Side-chain changes in a minibinder against a bacterial DUF4326 protein

The target was a bacterial DUF4326 domain-containing protein, of which the sequence used may represent a single domain. The site was a mostly helical surface that combined hydrophobic and polar side chains and extended to the target's C-terminal end.

Target sequence: MPQTKVVNVNRDQYDVYIGRGSIWGNPFRIGVDGTRKEVIDKYRIYLENNEKLLYHLQTLRGKRLGCYCKPKDCHGDVIVNTLNNVLGI

Starting minibinder, 64 residues: SLSPEELEKLVEAYVDREIAKHGLDAREAHRIVREKHEKTKHNPKLFVALIKVRLRIMRDELAQ

Modelled complex:
Amino acid sequence: MPQTKVVNVNRDQYDVYIGRGSIWGNPFRIGVDGTRKEVIDKYRIYLENNEKLLYHLQTLRGKRLGCYCKPKDCHGDVIVNTLNNVLGI
Amino acid sequence: SLSPEELEKLVEAYVDREIAKHGLDAREAHRIVREKHEKTKHNPKLFVALIKVRLRIMRDELAQ
Repeated sequence: MPQTKVVNVNRDQYDVYIGRGSIWGNPFRIGVDGTRKEVIDKYRIYLENNEKLLYHLQTLRGKRLGCYCKPKDCHGDVIVNTLNNVLGI
Repeated sequence: SLSPEELEKLVEAYVDREIAKHGLDAREAHRIVREKHEKTKHNPKLFVALIKVRLRIMRDELAQ
């Protein structure tokens, strides 16, 4: 099984868009809701408390997740890490 | 939130499913539960949520 990974939509082909406007989008804004690190941590808590999104993480298995963020850290890293916890054994 | 009895039943269902799916013995199944609990220590509700989601995924896979 290919590993799920985050790619930059301007550099790479992607399978699923995870930026603003998608169900995977980060509702927290850098500068409004905190620094980049703080916004990513807020997204982690948000995702971890959303059982519907947690269930749908399985649809991202093996997919290239497109956003504008990379190589900077972003909510996509949270998605990949959380998916691994759902599927990890 | 779940009662202690409800939580125990949920964890037992998870252990039984992991044993059946992977051919594990009970010791290995409990080691996996401890590891998952350790990974979710920062958010106690997450442990329960991940177990529930995993059981739902496996149930839906069997239905296909």

All structures and binding outcomes described here were computed rather than measured.

The starting binder made most of its contacts through helix 3. Its Leu46, Ala49 and Leu50 rested against the target's Glu48, Glu51 and Val86, respectively. Further along, four binder residues gathered around target Tyr55: Val53, Arg56 and Ile57 packed against it, and Asp60 formed a hydrogen bond with it. Val53 also met target Leu54, and Ile57 met target Gln58. In the loop before helix 3, binder His42 hydrogen-bonded to target Arg44 and Glu48. Each trial changed one binder residue in the incumbent, the best design up to that point.

Trial 1. Tyr14 to Gln, in helix 1, was predicted to weaken binding. Tyr14 had no stable contact with the target, yet the variant could not be placed reliably on it. The ring may have supported the binder's own fold in a way that a flexible, polar amide could not.

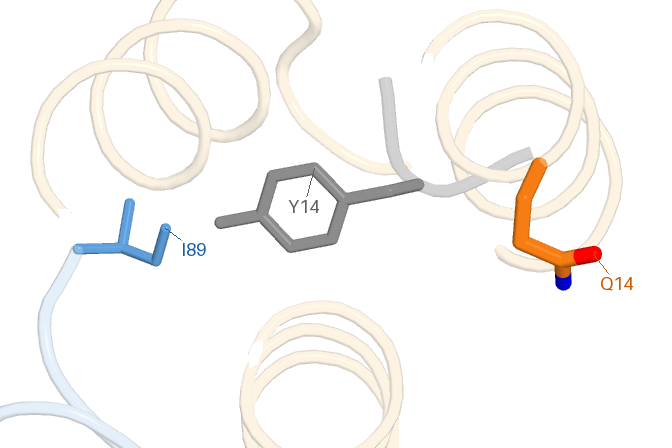
Tyr14 to Gln near target Ile89, with the old side chain in gray, the new one in orange and the target in blue. In every panel, a dashed line is a polar contact in that particular model; the text goes by what most predictions agree on, which may be fewer bonds.

Trial 2. Glu61 to Lys, in helix 3, left predicted binding about the same and was not kept. Glu61 had made no lasting contact, and the lysine only grazed target Gln58. Charge seemed to matter little at this edge of the interface.

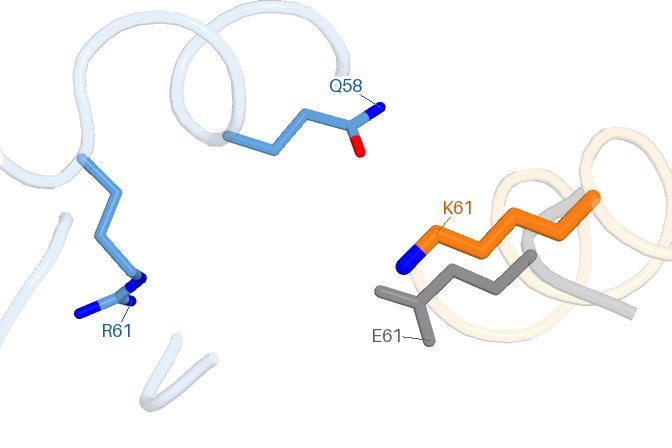
Glu61 to Lys, with target Gln58 and Arg61.

Trial 3. Val53 to Asn, in helix 3, gave a predicted loss. Valine had nestled against target Leu54 and Tyr55, whereas the variant yielded no dependable model of the complex. Asparagine is similar in size but polar, and burying its amide against these side chains was probably costly.

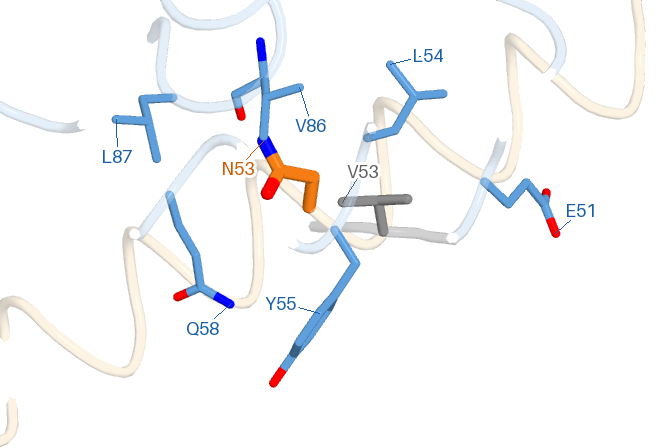
Val53 to Asn, with target residues including Leu54, Tyr55 and Val86.

Trial 4. Changing Ile57 to Asn produced a design predicted to bind more weakly. One helical turn beyond Val53, the isoleucine had lain against target Tyr55 and Gln58. With asparagine the binding mode became uncertain, suggesting that this contact needed a nonpolar surface.

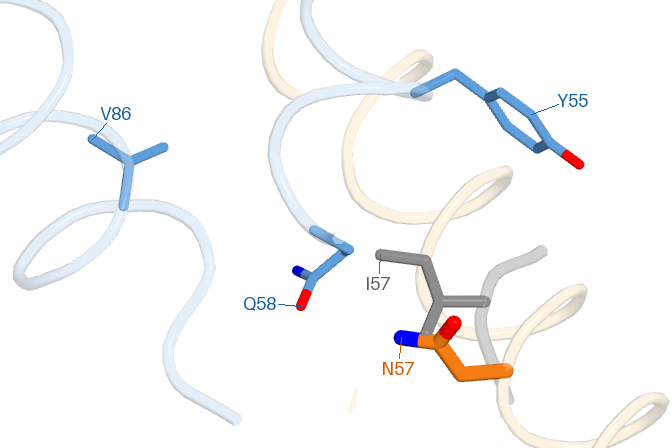
Ile57 to Asn, with target Tyr55, Gln58 and Val86.

Trial 5. Leu46 to Glu, early in helix 3, was a predicted loss. Leucine had leaned on target Glu48, and the variant found no well-defined position on the target. A likely cause was repulsion between the new carboxylate and that of Glu48, along with the removal of hydrophobic surface.

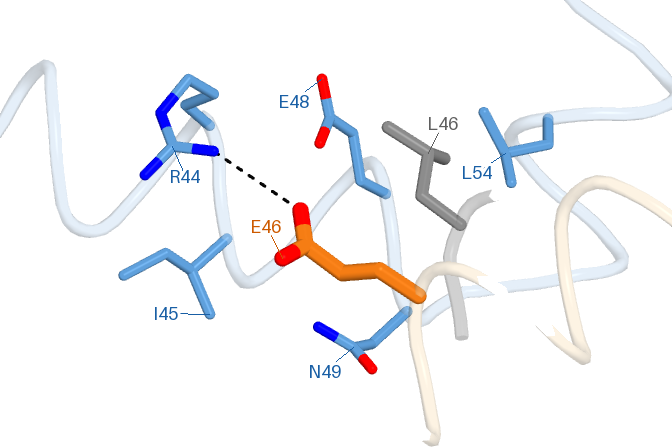
Leu46 to Glu, with target residues including Arg44, Glu48 and Asn49.

Trial 6. Tyr14 to Phe made no appreciable difference to predicted binding, so the starting design remained the incumbent. Neither ring engaged the target steadily, although binder Arg54 gained a hydrogen bond to the backbone of target Leu87. Taken with the glutamine result, this suggested that the ring mattered at position 14 and the hydroxyl was dispensable.

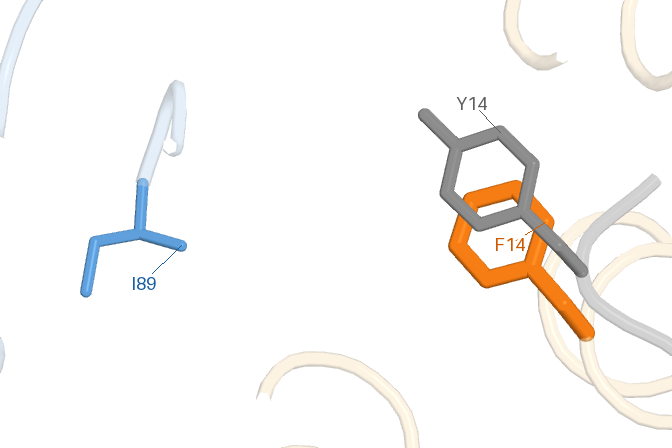
Tyr14 to Phe, with target Ile89.

Trial 7. With Val53 to Leu, the design was predicted to bind more weakly. Valine's fit against target Leu54 and Tyr55 gave way to a complex that could not be modelled with confidence. Hydrophobicity alone was apparently insufficient, and the longer leucine may have crowded the space.

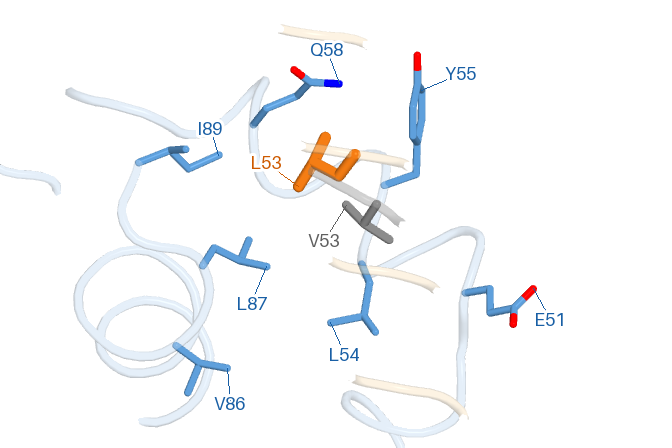
Val53 to Leu, with target residues including Leu54, Tyr55 and Leu87.

Trial 8. His42 to Phe, in the loop before helix 3, led to a predicted loss. Histidine had hydrogen-bonded to target Arg44 and Glu48, and no reliable arrangement emerged for the variant. Phenylalanine retains a ring but lacks its nitrogens, which may have served either those contacts or the shape of the loop.

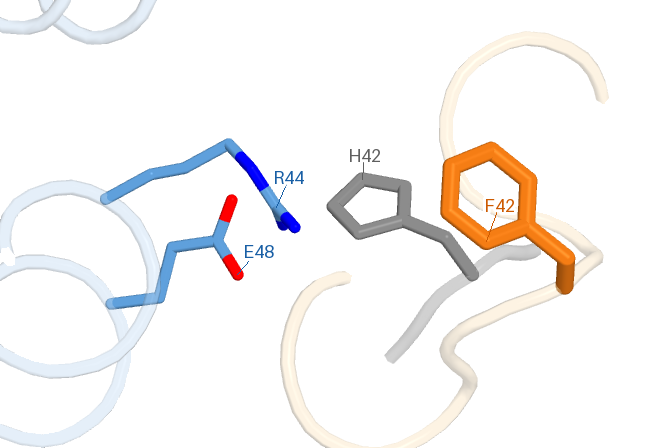
His42 to Phe, with target Arg44 and Glu48.

Trial 9. Ile32 to Met, in helix 2, was predicted to be roughly neutral and was not carried forward. Neither residue held a contact with the target, and the position appeared to tolerate this exchange of hydrophobic side chains.

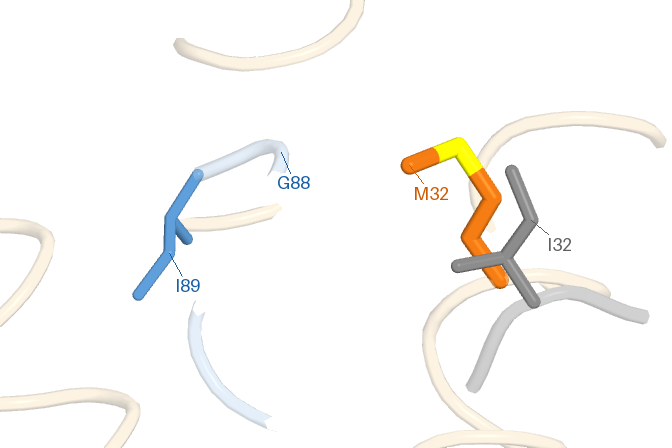
Ile32 to Met, with target Gly88 and Ile89.

Trial 10. Lys41 to Arg, in the loop before helix 3, gave a large predicted gain, and the variant became the incumbent. Neither side chain touched the target consistently, but the interface shifted elsewhere. Binder Lys45 gained a hydrogen bond to target Asn49, binder Lys52 settled against target Glu51, and binder Arg54 hydrogen-bonded to the backbone of target Val86. Meanwhile, binder His42 lost its bond to target Glu48, and binder Ala49 left target Glu51. The benefit was presumably indirect, perhaps arising from how the loop positioned helix 3.

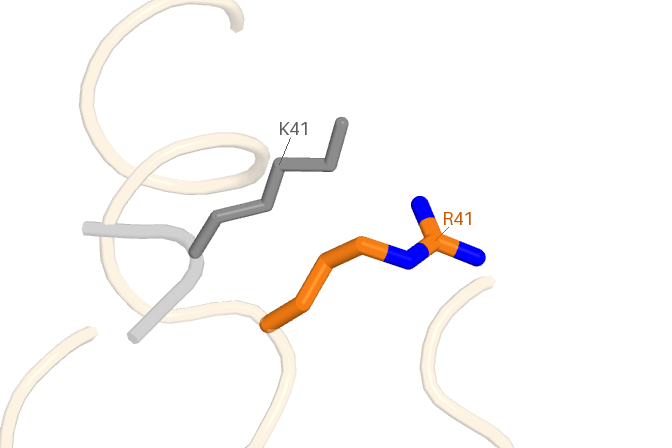
Lys41 to Arg, with no target residue close enough to be drawn.

Trial 11. His42 to Asn, made with Arg41 in place, was predicted to weaken binding greatly. His42 no longer had a persistent target contact in the incumbent, so lost contacts did not explain why the variant's placement became unreliable. Since neither phenylalanine nor asparagine could stand in for it, histidine may have had a structural role in the loop.

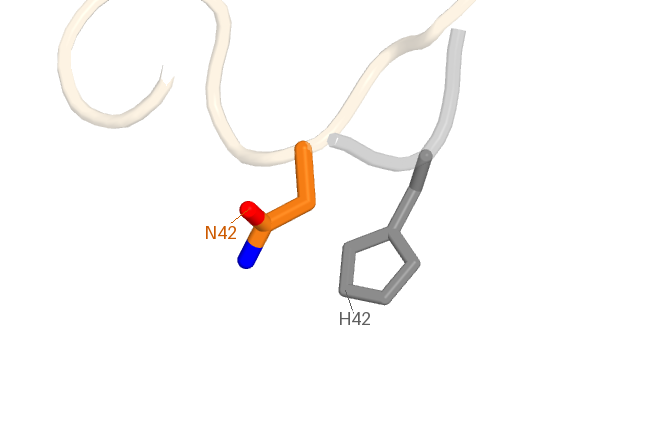
His42 to Asn, with no target residue within drawing range.

Trial 12. Asp60 to Glu, late in helix 3, brought a large predicted loss. Glutamate kept the hydrogen bond to target Tyr55 and also packed against it, while binder His42 regained its bond to target Glu48. However, the contacts that binder Lys45, Lys52 and Arg54 had acquired in trial 10 disappeared. Accommodating the extra methylene may have displaced the helix, preserving the local bond at the expense of distant ones.

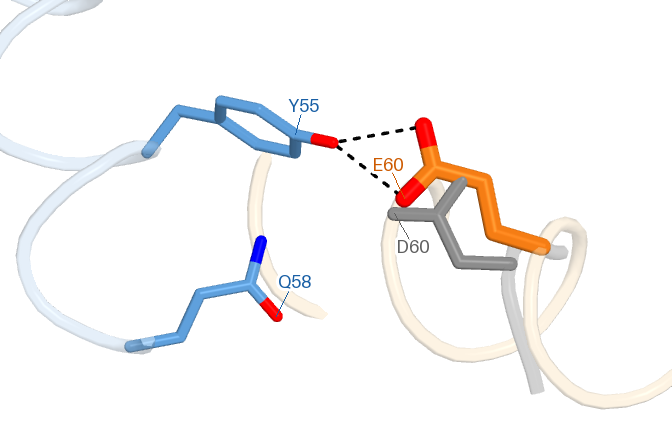
Asp60 to Glu, with target Tyr55 and Gln58.

Trial 13. After the loop change Asn43 to Ile, the design was predicted to bind far more weakly. Asparagine had only brushed target Glu48, too little to account for the variant's lack of a convincing bound model. Asparagine readily adopts turn conformations that beta-branched isoleucine resists, so the loop may have been distorted.

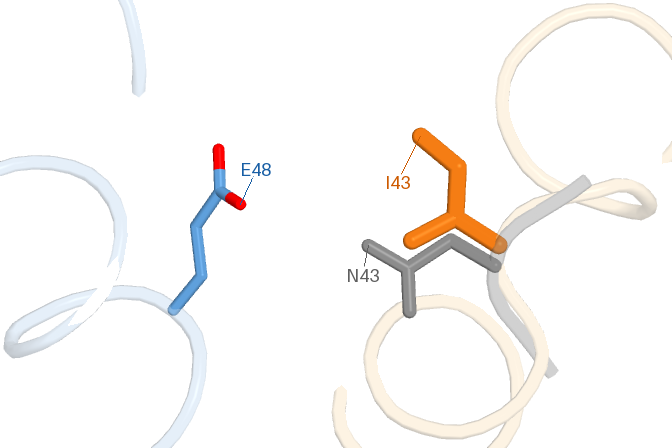
Asn43 to Ile, with target Glu48.

Trial 14. Val53 to Ala resulted in a large predicted loss. The variant had no clear binding mode, and its methyl group was probably too small to replace valine against target Leu54 and Tyr55. Together with asparagine and leucine, this pointed to a position selective for both shape and nonpolar character.

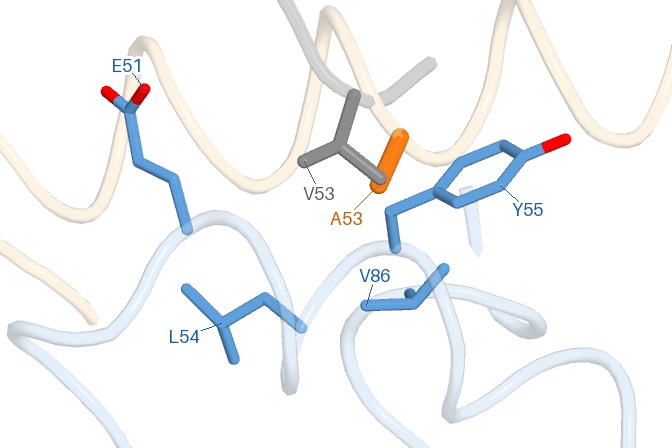
Val53 to Ala, with target Glu51, Leu54, Tyr55 and Val86.

Trial 15. His37 to Phe, in helix 2, gave a design predicted to bind far more tightly, which became the incumbent. Position 37 made no sustained target contact before or after. Elsewhere, binder Leu46 gained packing against target Val86, as did binder Leu50 against target Leu87. Binder Lys36 exchanged a hydrogen bond to the backbone of target Asn85 for one to that of Leu87, while binder Arg54 lost its bond and packing with target Val86. Phenylalanine may have altered the packing between the binder's helices, presenting them better to the target's hydrophobic C-terminal end.

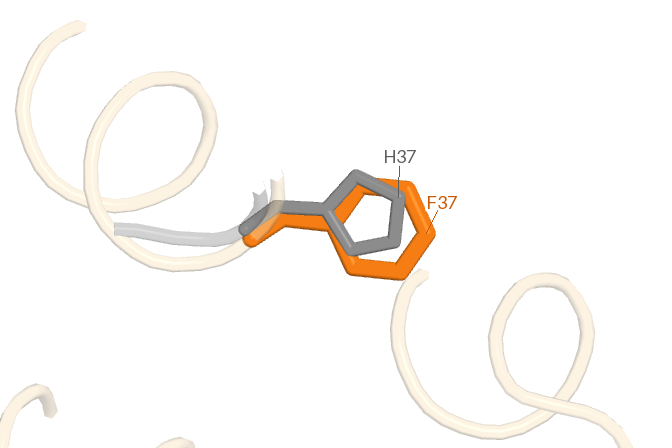
His37 to Phe, with no target residue near enough to appear.

Trial 16. Lys36 to Phe, in helix 2, was a predicted loss and was set aside. Lysine had hydrogen-bonded to the backbone of target Val86 and Leu87, whereas phenylalanine simply lay against Leu87. Binder Lys39 picked up bonds to the backbone of target Asn85 and Val86. However, binder Leu46 lost contact with target Val86, and target Leu87 lost its packing with binder Val53 and its backbone bond to binder Arg54. A hydrogen-bond donor at position 36 thus seemed to help hold this end of the target in place.

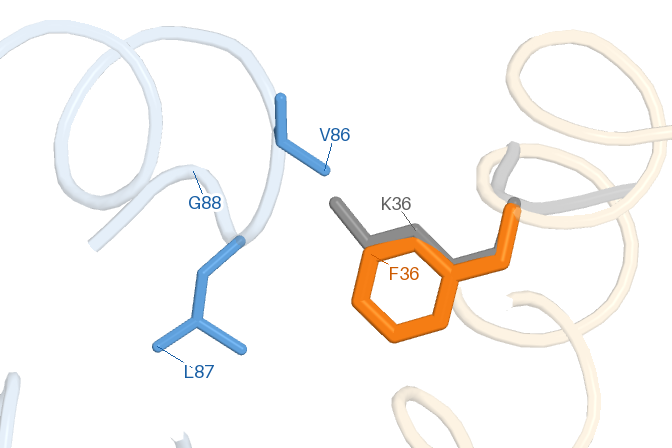
Lys36 to Phe, with target Val86, Leu87 and Gly88.

The best design overall came from trial 15. It carried Lys41 to Arg and His37 to Phe, had a confidently modelled interface, and was predicted to bind far more tightly than the starting design.

Final sequence: SLSPEELEKLVEAYVDREIAKHGLDAREAHRIVREKFEKTRHNPKLFVALIKVRLRIMRDELAQ

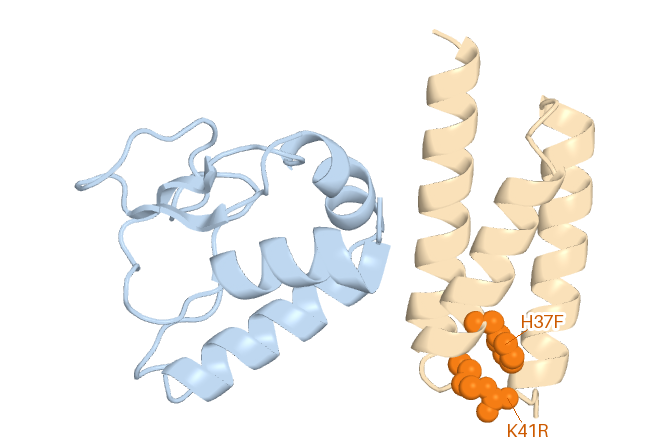
The whole final complex, with the target in pale blue, the binder in pale orange and the side chains that differ from the start as orange spheres.

Against this target, the predictions favored a helix with a closely fitted nonpolar face. Binder Val53 met target Leu54, Tyr55 and Leu87, and binder Ile57 met target Tyr55 and Gln58, while binder Leu46 and Leu50 together covered target Glu48, Val86 and Leu87. Charged residues framed that face. Binder Arg56 and the short Asp60 engaged target Tyr55, binder Lys52 formed a salt bridge with target Glu51, and binder Lys45 rested on target Asn49. Binder Lys36 and Arg54 supplied hydrogen bonds to the target's C-terminal backbone.

Away from the main contacts, the predictions favored Phe37, Arg41, His42, Asn43 and an aromatic residue at position 14 of the binder, and both large gains came from positions with no steady hold on the target. They disfavored polar, larger or smaller replacements for Val53, a polar residue at 57, an acid at 46, a longer acid at 60, and an aromatic ring in place of the donor at 36.